# A nanobody against the helical face of a Caballeronia arvi reductase domain

The surface this nanobody covers is mostly helical: a hydrophobic patch of proline, phenylalanine and leucine, bordered by arginines and asparagines. It belongs to a reductase C-terminal domain-containing protein from Caballeronia arvi.

Target sequence: MAGIPRAGDAVFARTSPEDSGATVLHVRGDLLVGVETINRPRNFLLARTAINRGQRLDVDLFGQGAQPLNAALL

Starting nanobody: QVQLVESGGGSVQAGGSLRLSCAASGYTLSSYIFGWFRQAPGKEREGVAALDARDGSTYYADSVKGRFTVSLDNAKNTVYLQMNSLKPEDTALYYCAADDLRRPGDDSADDDIYWGQGTQVTVSA

Predicted complex (target, then binder):
């Protein structure tokens, strides 16, 4: 189990209206603890395995929006 | 470049089993994450299983946990999805996917990972 989201975790979201894509990450401190995706299969794979491995997220890099998820995983 | 070819789909009665295969081209697979996705008619494609080739760790969607097993045979460069206790709601087009962790992405729906052509699984009541 990679982690259990709880109240107070930070939520970072990216959406793309043009293709209805979405990636929503749940972060505790800088630890990635949850993921939800729509039409973003790579982000699903990256995030699910990152949660299993206990990886941390560069929240500033991901939150600023320009870099793909794999570049923001530590 | 990685090419993925699925096989093993077919029709089976509820309670039956199928084993899907995804043959990968001749690259070293140790830096890849593999995934199985499925899409039923009128529904969005959903991830059902993943395997991280770096350490062998796996993920399963709650709807298939305990029934499906993903595995990798390095000698054959093949990822498998063993599907047991199949239910009619498992009916879908199943896709193998592979992500080379060294490749940069662009956060788009279409270009971030490698896909197979898909193999149909049909489960009748």
């Amino acid at each position: 189990m990679a982690g259990i989201p709880r109240a107070g975790d930070a939520v970072f979201a990216r959406t793309s209206p043009e293709d209805s894509g979405a990636t929503v990450l749940h972060v505790r401190g800088d630890l990635l603890v949850g993921v939800e995706t729509i039409n973003r299969p790579r982000n699903f794979l990256l995030a699910r395995t990152a949660i299993n491995r206990g990886q941390r997220l560069d929240v500033d890099l991901f939150g600023q929006g320009a870099q793909p998820l794999n570049a923001a995983l530590l | 470049q990685v090419q993925l070819v699925e096989s093993g789909g077919g029709s089976v009665q509820a309670g039956g089993s199928l084993r899907l295969s995804c043959a990968a081209s001749g690259y070293t697979l140790s830096s890849y994450i593999f995934g199985w996705f499925r899409q039923a008619p009128g529904k969005e494609r959903e991830g059902v299983a993943a395997l991280d080739a770096r350490d062998g760790s796996t993920y399963y969607a709650d709807s298939v946990k305990g029934r499906f097993t993903v595995s990798l045979d390095n000698a054959k460069n093949t990822v498998y999805l063993q599907m047991n206790s199949l239910k009619p709601e498992d009916t879908a087009l199943y896709y193998c996917a592979a992500d080379d962790l060294r490749r940069p992405g662009d956060d788009s729906a279409d270009d971030d990972i490698y896909w197979g052509q898909g193999t149909q699984v049909t489960v009748s009541a």

Numbering runs sequentially along each chain and follows no antibody scheme. At the start, binder Ile33, Phe37, Ile113 and Trp115 cover the patch around target Pro41, Phe44, Leu45 and Leu46. Aspartates in CDR2 pair with target Arg53, and those in CDR3 with target Arg42 and Arg14.

All structures and outcomes here come from comparing computed models, not from measurements.

## The hydrophobic patch and the neighboring CDR3 loop

The first design puts valine in place of binder Gly35, and it is predicted to weaken binding greatly. This CDR1 glycine only grazes target Leu45, and with valine the nanobody has no reliably modelled position on the target. A branched side chain probably needs more room than the site offers.

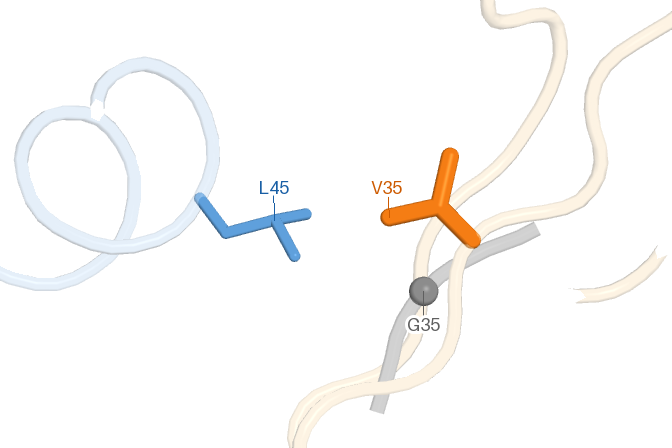
Valine replaces binder Gly35 near target Leu45, with the old residue in gray, the new one in orange and the target in blue. Dashes in these pictures mark polar contacts in a single prediction; a bond that most other predictions lack is treated as absent in the text.

Histidine in place of binder Asp100, together with leucine in place of Gly105, is predicted to weaken binding relative to the start. Both original CDR3 residues lightly touch target Arg42, and the glycine also brushes target Pro68 and Asn70. The variant's placement is uncertain. Losing a negative charge near an arginine could matter, as could crowding the loop, but this pair cannot separate the two.

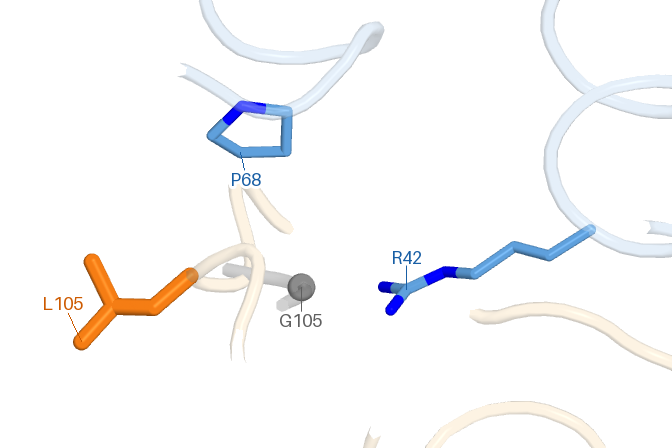
Leucine replaces binder Gly105 near target Arg42 and Pro68.

With proline in place of binder Gly35, predicted binding is far weaker than at the start. The glancing contact with target Leu45 gives way to a complex too uncertain to interpret. Proline adds bulk, restricts the backbone and removes an amide hydrogen, so it may disturb the nanobody's own fold.

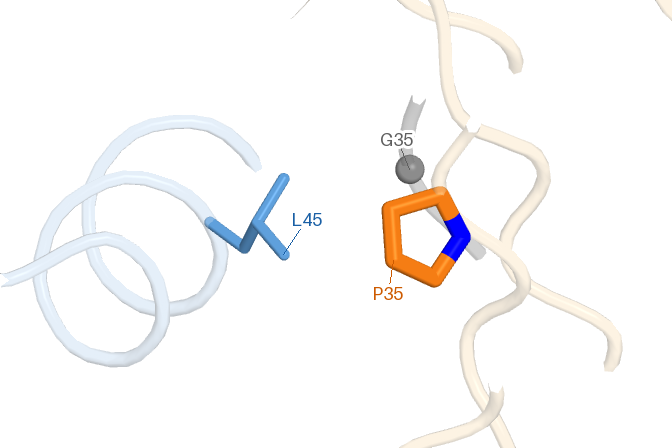
Proline replaces binder Gly35 beside target Leu45.

Serine in place of binder Ala109 leaves predicted binding about the same. The alanine skims target Asp19, Asn39 and Arg40, while the serine keeps no consistent contact, suggesting that those touches at the edge of CDR3 contribute little. The starting nanobody remains the best design so far.

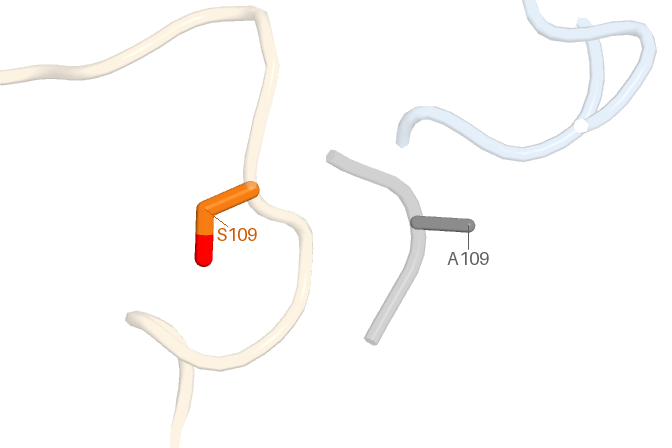
Serine replaces binder Ala109, with the old binder overlaid on the new pose and no target residue close enough to draw.

## The arginine borders

Combining glutamine in place of binder Arg54 with glutamate in place of Ile113 is predicted to weaken binding. Arg54, in CDR2, rests against target Arg53 despite their like charges, and Ile113, in CDR3, lies on target Pro41 and Arg42. No dependable pose emerges for the variant. Any relief of repulsion may be outweighed by lost packing or by a charge on the hydrophobic patch, though neither mutation is tested alone.

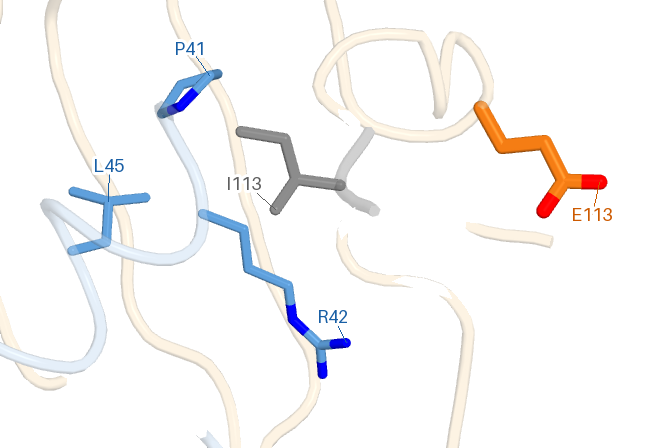
Glutamate replaces binder Ile113 near target Pro41, Arg42 and Leu45, with the variant overlaid on the earlier pose.

Valine in place of binder Asp55 plus glutamate in place of Tyr59 is predicted to weaken binding. In the starting CDR2, the aspartate forms a salt bridge with target Arg53, and the tyrosine leans on target Phe44 and Arg48. The new contacts cannot be read with confidence, but losing the salt bridge, the aromatic surface or both would be a plausible cost.

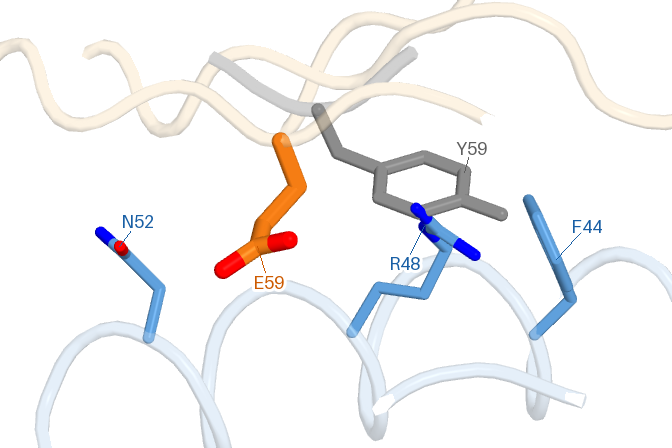
Glutamate replaces binder Tyr59 near target Phe44, Arg48 and Asn52.

For serine in place of binder Asp52, the prediction is weaker binding. This CDR2 aspartate sits against target Thr49 and forms a salt bridge with target Arg53. Serine is shorter and neutral, and the design finds no convincing pose, which suggests the charge pair helps locate the loop.

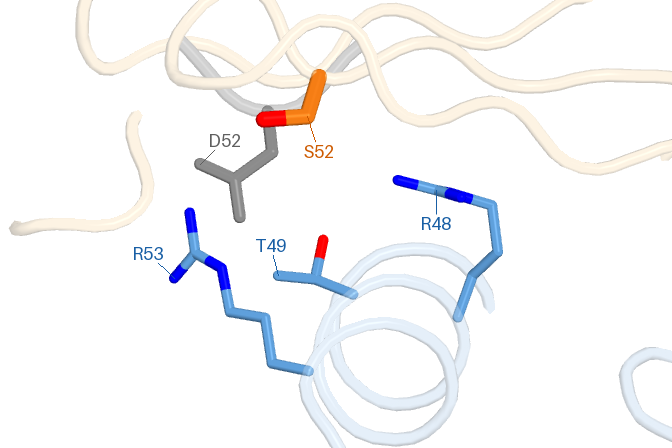
Serine replaces binder Asp52 near target Arg48, Thr49 and Arg53.

Leucine in place of binder Gly105, this time alone, is predicted to weaken binding. The glycine lies just within reach of target Arg42, Pro68 and Asn70, whereas the leucine variant cannot be placed reliably. CDR3 may need glycine's small size or backbone freedom here. This mutation could account for the earlier result with His100, whose own effect stays unknown.

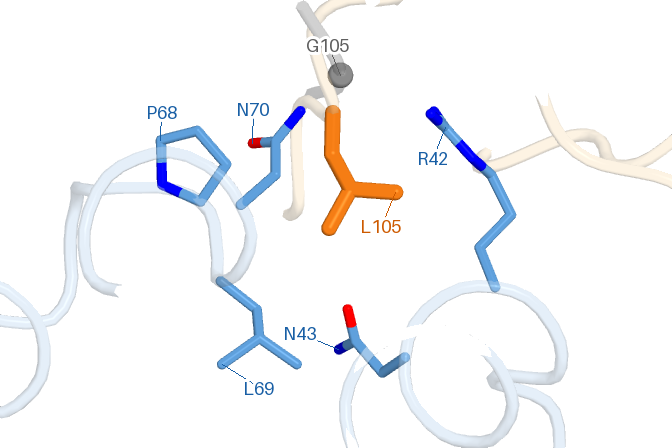
Leucine replaces binder Gly105 among target Arg42, Asn43, Pro68, Leu69 and Asn70.

## Along the central helix

Still working from the starting nanobody, leucine in place of Ile33 is predicted to strengthen binding. Either side chain at this CDR1 position nestles against target Leu45, Leu46 and Thr49, so the contacts alone do not explain the gain. Moving the branch one carbon farther from the backbone may give a better fit. The Leu33 variant becomes the best design so far.

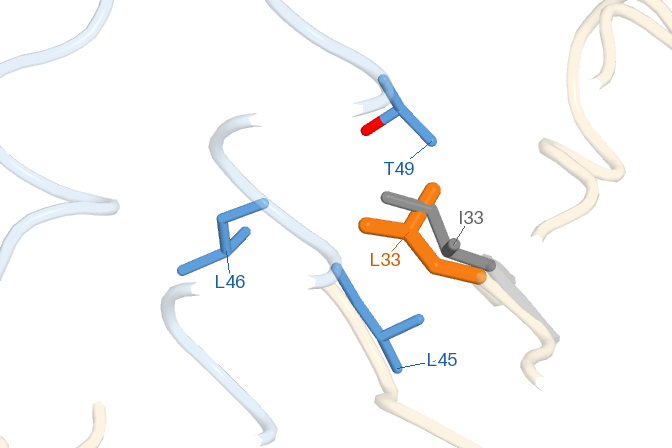
Leucine replaces binder Ile33 against target Leu45, Leu46 and Thr49.

On this new background, serine in place of binder Asp52 is predicted to weaken binding sharply. It again removes the side chain that meets target Thr49 and pairs with target Arg53, and again the pose is uncertain. A loss in both backgrounds supports the idea that this aspartate anchors CDR2.

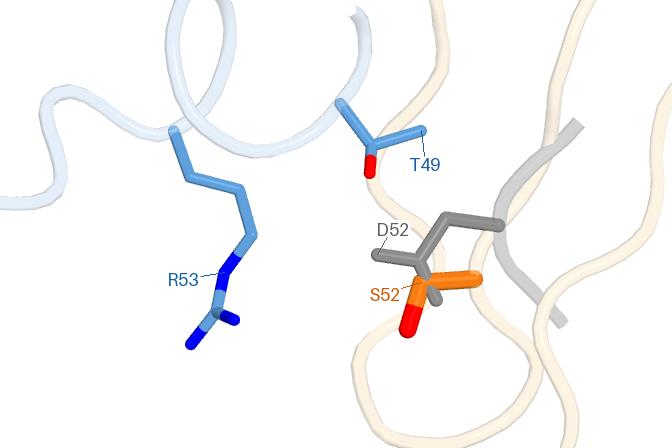
Serine replaces binder Asp52 beside target Thr49 and Arg53.

Leucine in place of binder Tyr59, with proline in place of Ser108, is predicted to weaken binding compared with the Leu33 design. There the tyrosine contacts target Ala2, Phe44 and Arg48 and hydrogen-bonds to that arginine, while the CDR3 serine just reaches target Arg40. The variant yields no trustworthy arrangement. Leucine's side chain cannot hydrogen-bond and proline may distort CDR3, so either could be responsible.

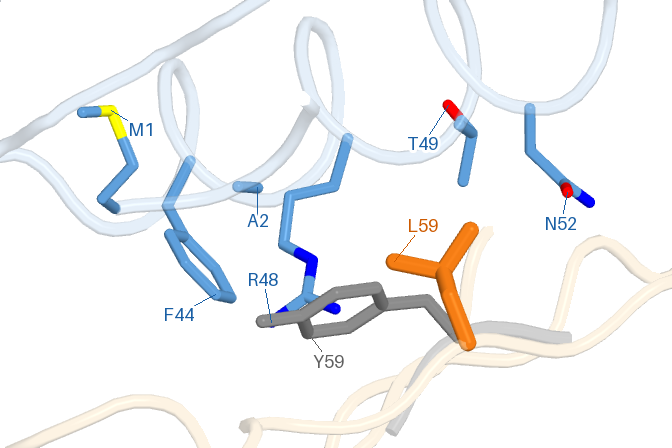
Leucine replaces binder Tyr59 near target Ala2, Phe44, Arg48 and Asn52.

Putting valine in place of binder Ile113 is predicted to strengthen binding. In the Leu33 design the isoleucine rests on target Pro41, whereas valine meets target Arg42 as well. Nearby, binder Arg103 comes to lie against that arginine despite the like charge, and binder Asp100 loses a backbone hydrogen bond to it. A smaller side chain that is still hydrophobic may let CDR3 settle more snugly. Val113 is carried forward with Leu33.

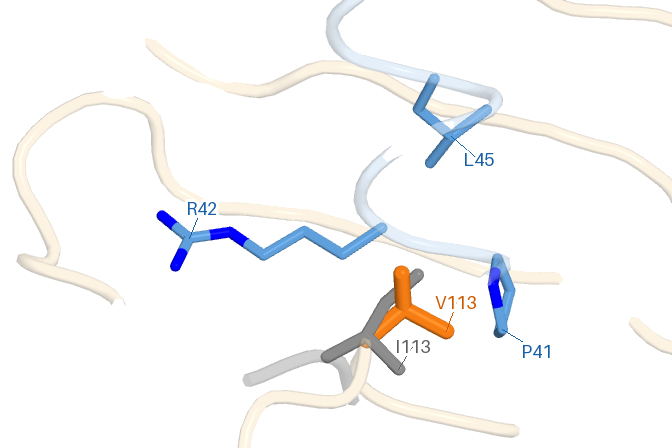
Valine replaces binder Ile113 near target Pro41, Arg42 and Leu45.

## The polar rim around target Arg42, Asn52 and Asn70

Proline in place of binder Leu101 and leucine in place of Pro104 are together predicted to strengthen binding. Leu101 only brushes target Leu46, while Pro101 makes a backbone hydrogen bond to target Asn70. Leu104 keeps its predecessor's backbone hydrogen bond to target Arg42 and adds contact with target Pro68.

Elsewhere, binder Asp100 regains its backbone bond to target Arg42, and binder Ser57 meets target Asn52. Relocating the proline may shape CDR3 to present its backbone better, but the credit belongs to the pair. Both mutations join the best design so far.

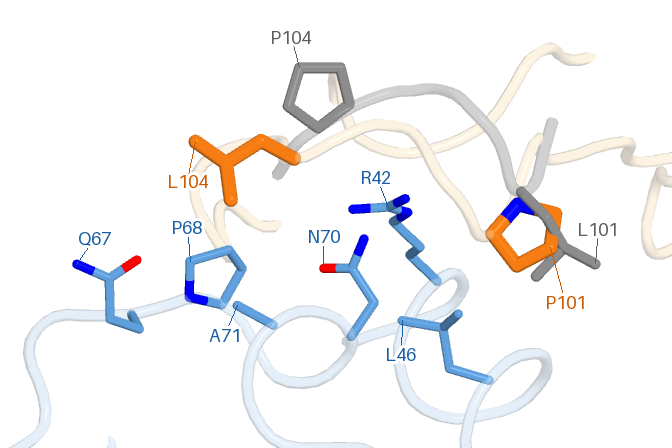
Leucine replaces binder Pro104 and proline replaces binder Leu101, near target Arg42, Leu46, Pro68 and Asn70.

Serine in place of binder Asp99 is predicted to weaken binding. This CDR3 aspartate lies against target Arg42 and forms a salt bridge with it, while serine offers only a hydrogen bond. Binder Arg103 also loses its contact with that arginine, and binder Val113 its contact with target Pro41. Binder Asp112 picks up a salt bridge to target Arg42, apparently without making up the difference, so Asp99 stays.

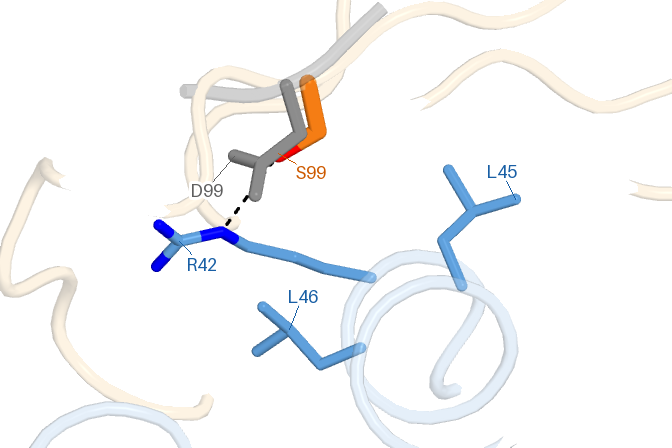
Serine replaces binder Asp99 near target Arg42, Leu45 and Leu46.

With glutamine in place of binder Tyr59 and glutamate in place of Asp111, binding is predicted to strengthen. Glutamine gives up the tyrosine's contact with target Phe44 and its hydrogen bond to target Arg48. It still lies along that arginine, and now touches and hydrogen-bonds to target Asn52. In CDR3, Glu111 grazes target Arg42, where Asp111 has no lasting contact.

Binder Ser57 also gains a hydrogen bond to target Asn52, and binder Tyr60 a backbone bond to target Arg48, although binder Leu104 loses its hold on target Arg42 and Pro68. The richer polar network around CDR2 is a plausible explanation, but neither mutation is isolated. Both are kept.

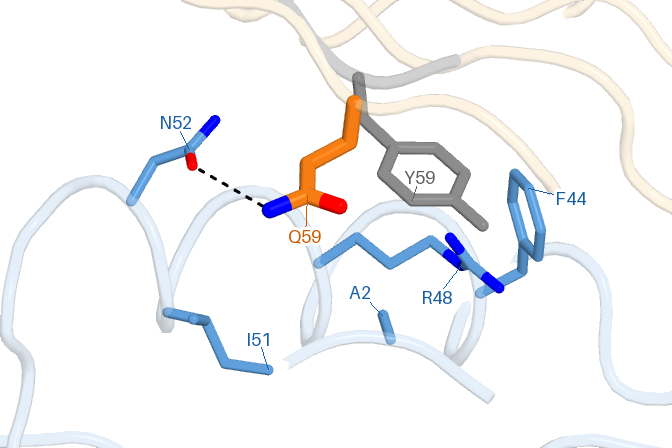
Glutamine replaces binder Tyr59 near target Phe44, Arg48 and Asn52.

Glutamine in place of binder Gly35, alongside asparagine in place of Arg103, is predicted to weaken binding severely. The glycine sits at the edge of target Leu45, and Arg103 makes backbone hydrogen bonds to target Arg42 and Asn70 while bringing its positive charge near the former. The variant has no clear docking position. Crowding at position 35 would fit the valine and proline results, though the CDR3 mutation may contribute.

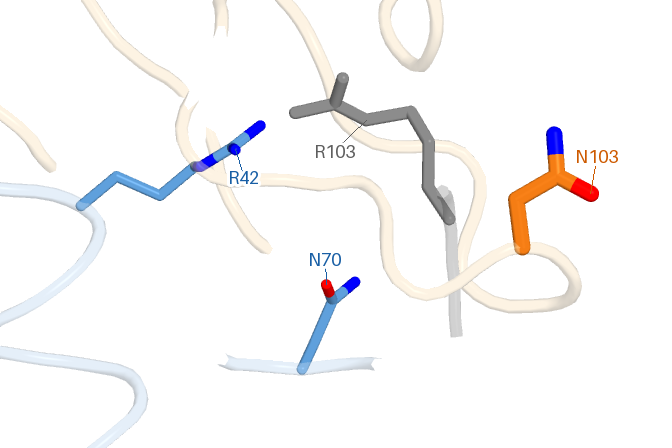
Asparagine replaces binder Arg103 near target Arg42 and Asn70.

Phenylalanine in place of binder Asp99 is predicted to weaken binding. The ring lies against target Arg42 and Leu46 but cannot keep the aspartate's salt bridge. Binder Asp100 loses its backbone bond to target Arg42, and binder Val113 leaves target Pro41. New contacts appear, including binder Leu104 with target Asn70 and Ala71, and a salt bridge from binder Asp107 to target Arg42. As with serine, a charge supplied from elsewhere seems a poor substitute for one at position 99.

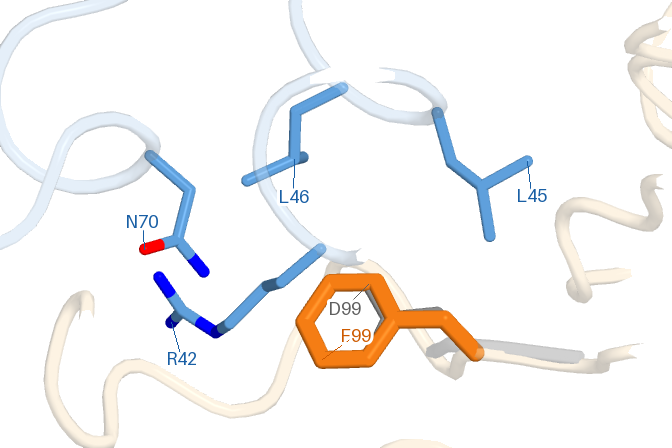
Phenylalanine replaces binder Asp99 near target Arg42, Leu45, Leu46 and Asn70.

## The whole interface

The best design overall carries Leu33, Gln59, Pro101, Leu104, Glu111 and Val113. It is predicted to bind far more strongly than the starting nanobody, with a confidently modelled interface.

Final nanobody: QVQLVESGGGSVQAGGSLRLSCAASGYTLSSYLFGWFRQAPGKEREGVAALDARDGSTQYADSVKGRFTVSLDNAKNTVYLQMNSLKPEDTALYYCAADDPRRLGDDSADEDVYWGQGTQVTVSA

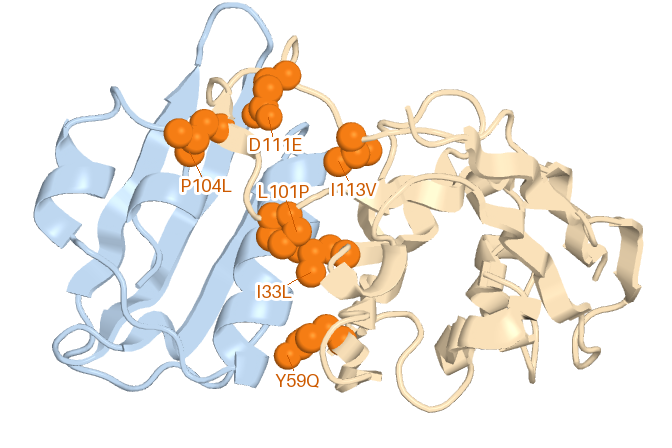
The final complex shows the target in pale blue and the binder in pale orange, with side chains that differ from the start as orange spheres.

The predictions favor a closely fitted hydrophobic center. Binder Leu33 covers target Leu45, Leu46 and Thr49, and binder Val113 covers target Pro41 and Arg42, each preferred to isoleucine. Framework Phe37 and Trp115 complete the cover, although neither is varied.

At the borders, they favor well-placed negative charges, especially binder Asp52 facing target Arg53 and binder Asp99 facing target Arg42. Binder Asp55 also pairs with target Arg53, and binder Asp107 with target Arg14 and Arg40. Hydrogen bonds fill out the rim: binder residues 57 to 60 engage target Arg48 and Asn52, while the CDR3 backbone engages target Arg42 and Asn70. Here the support is for pairs of binder mutations, Gln59 with Glu111 and Pro101 with Leu104.

The predictions argue against enlarging binder Gly35 or Gly105 and against removing the charge from Asp52 or Asp99, even when the replacement brings new contacts.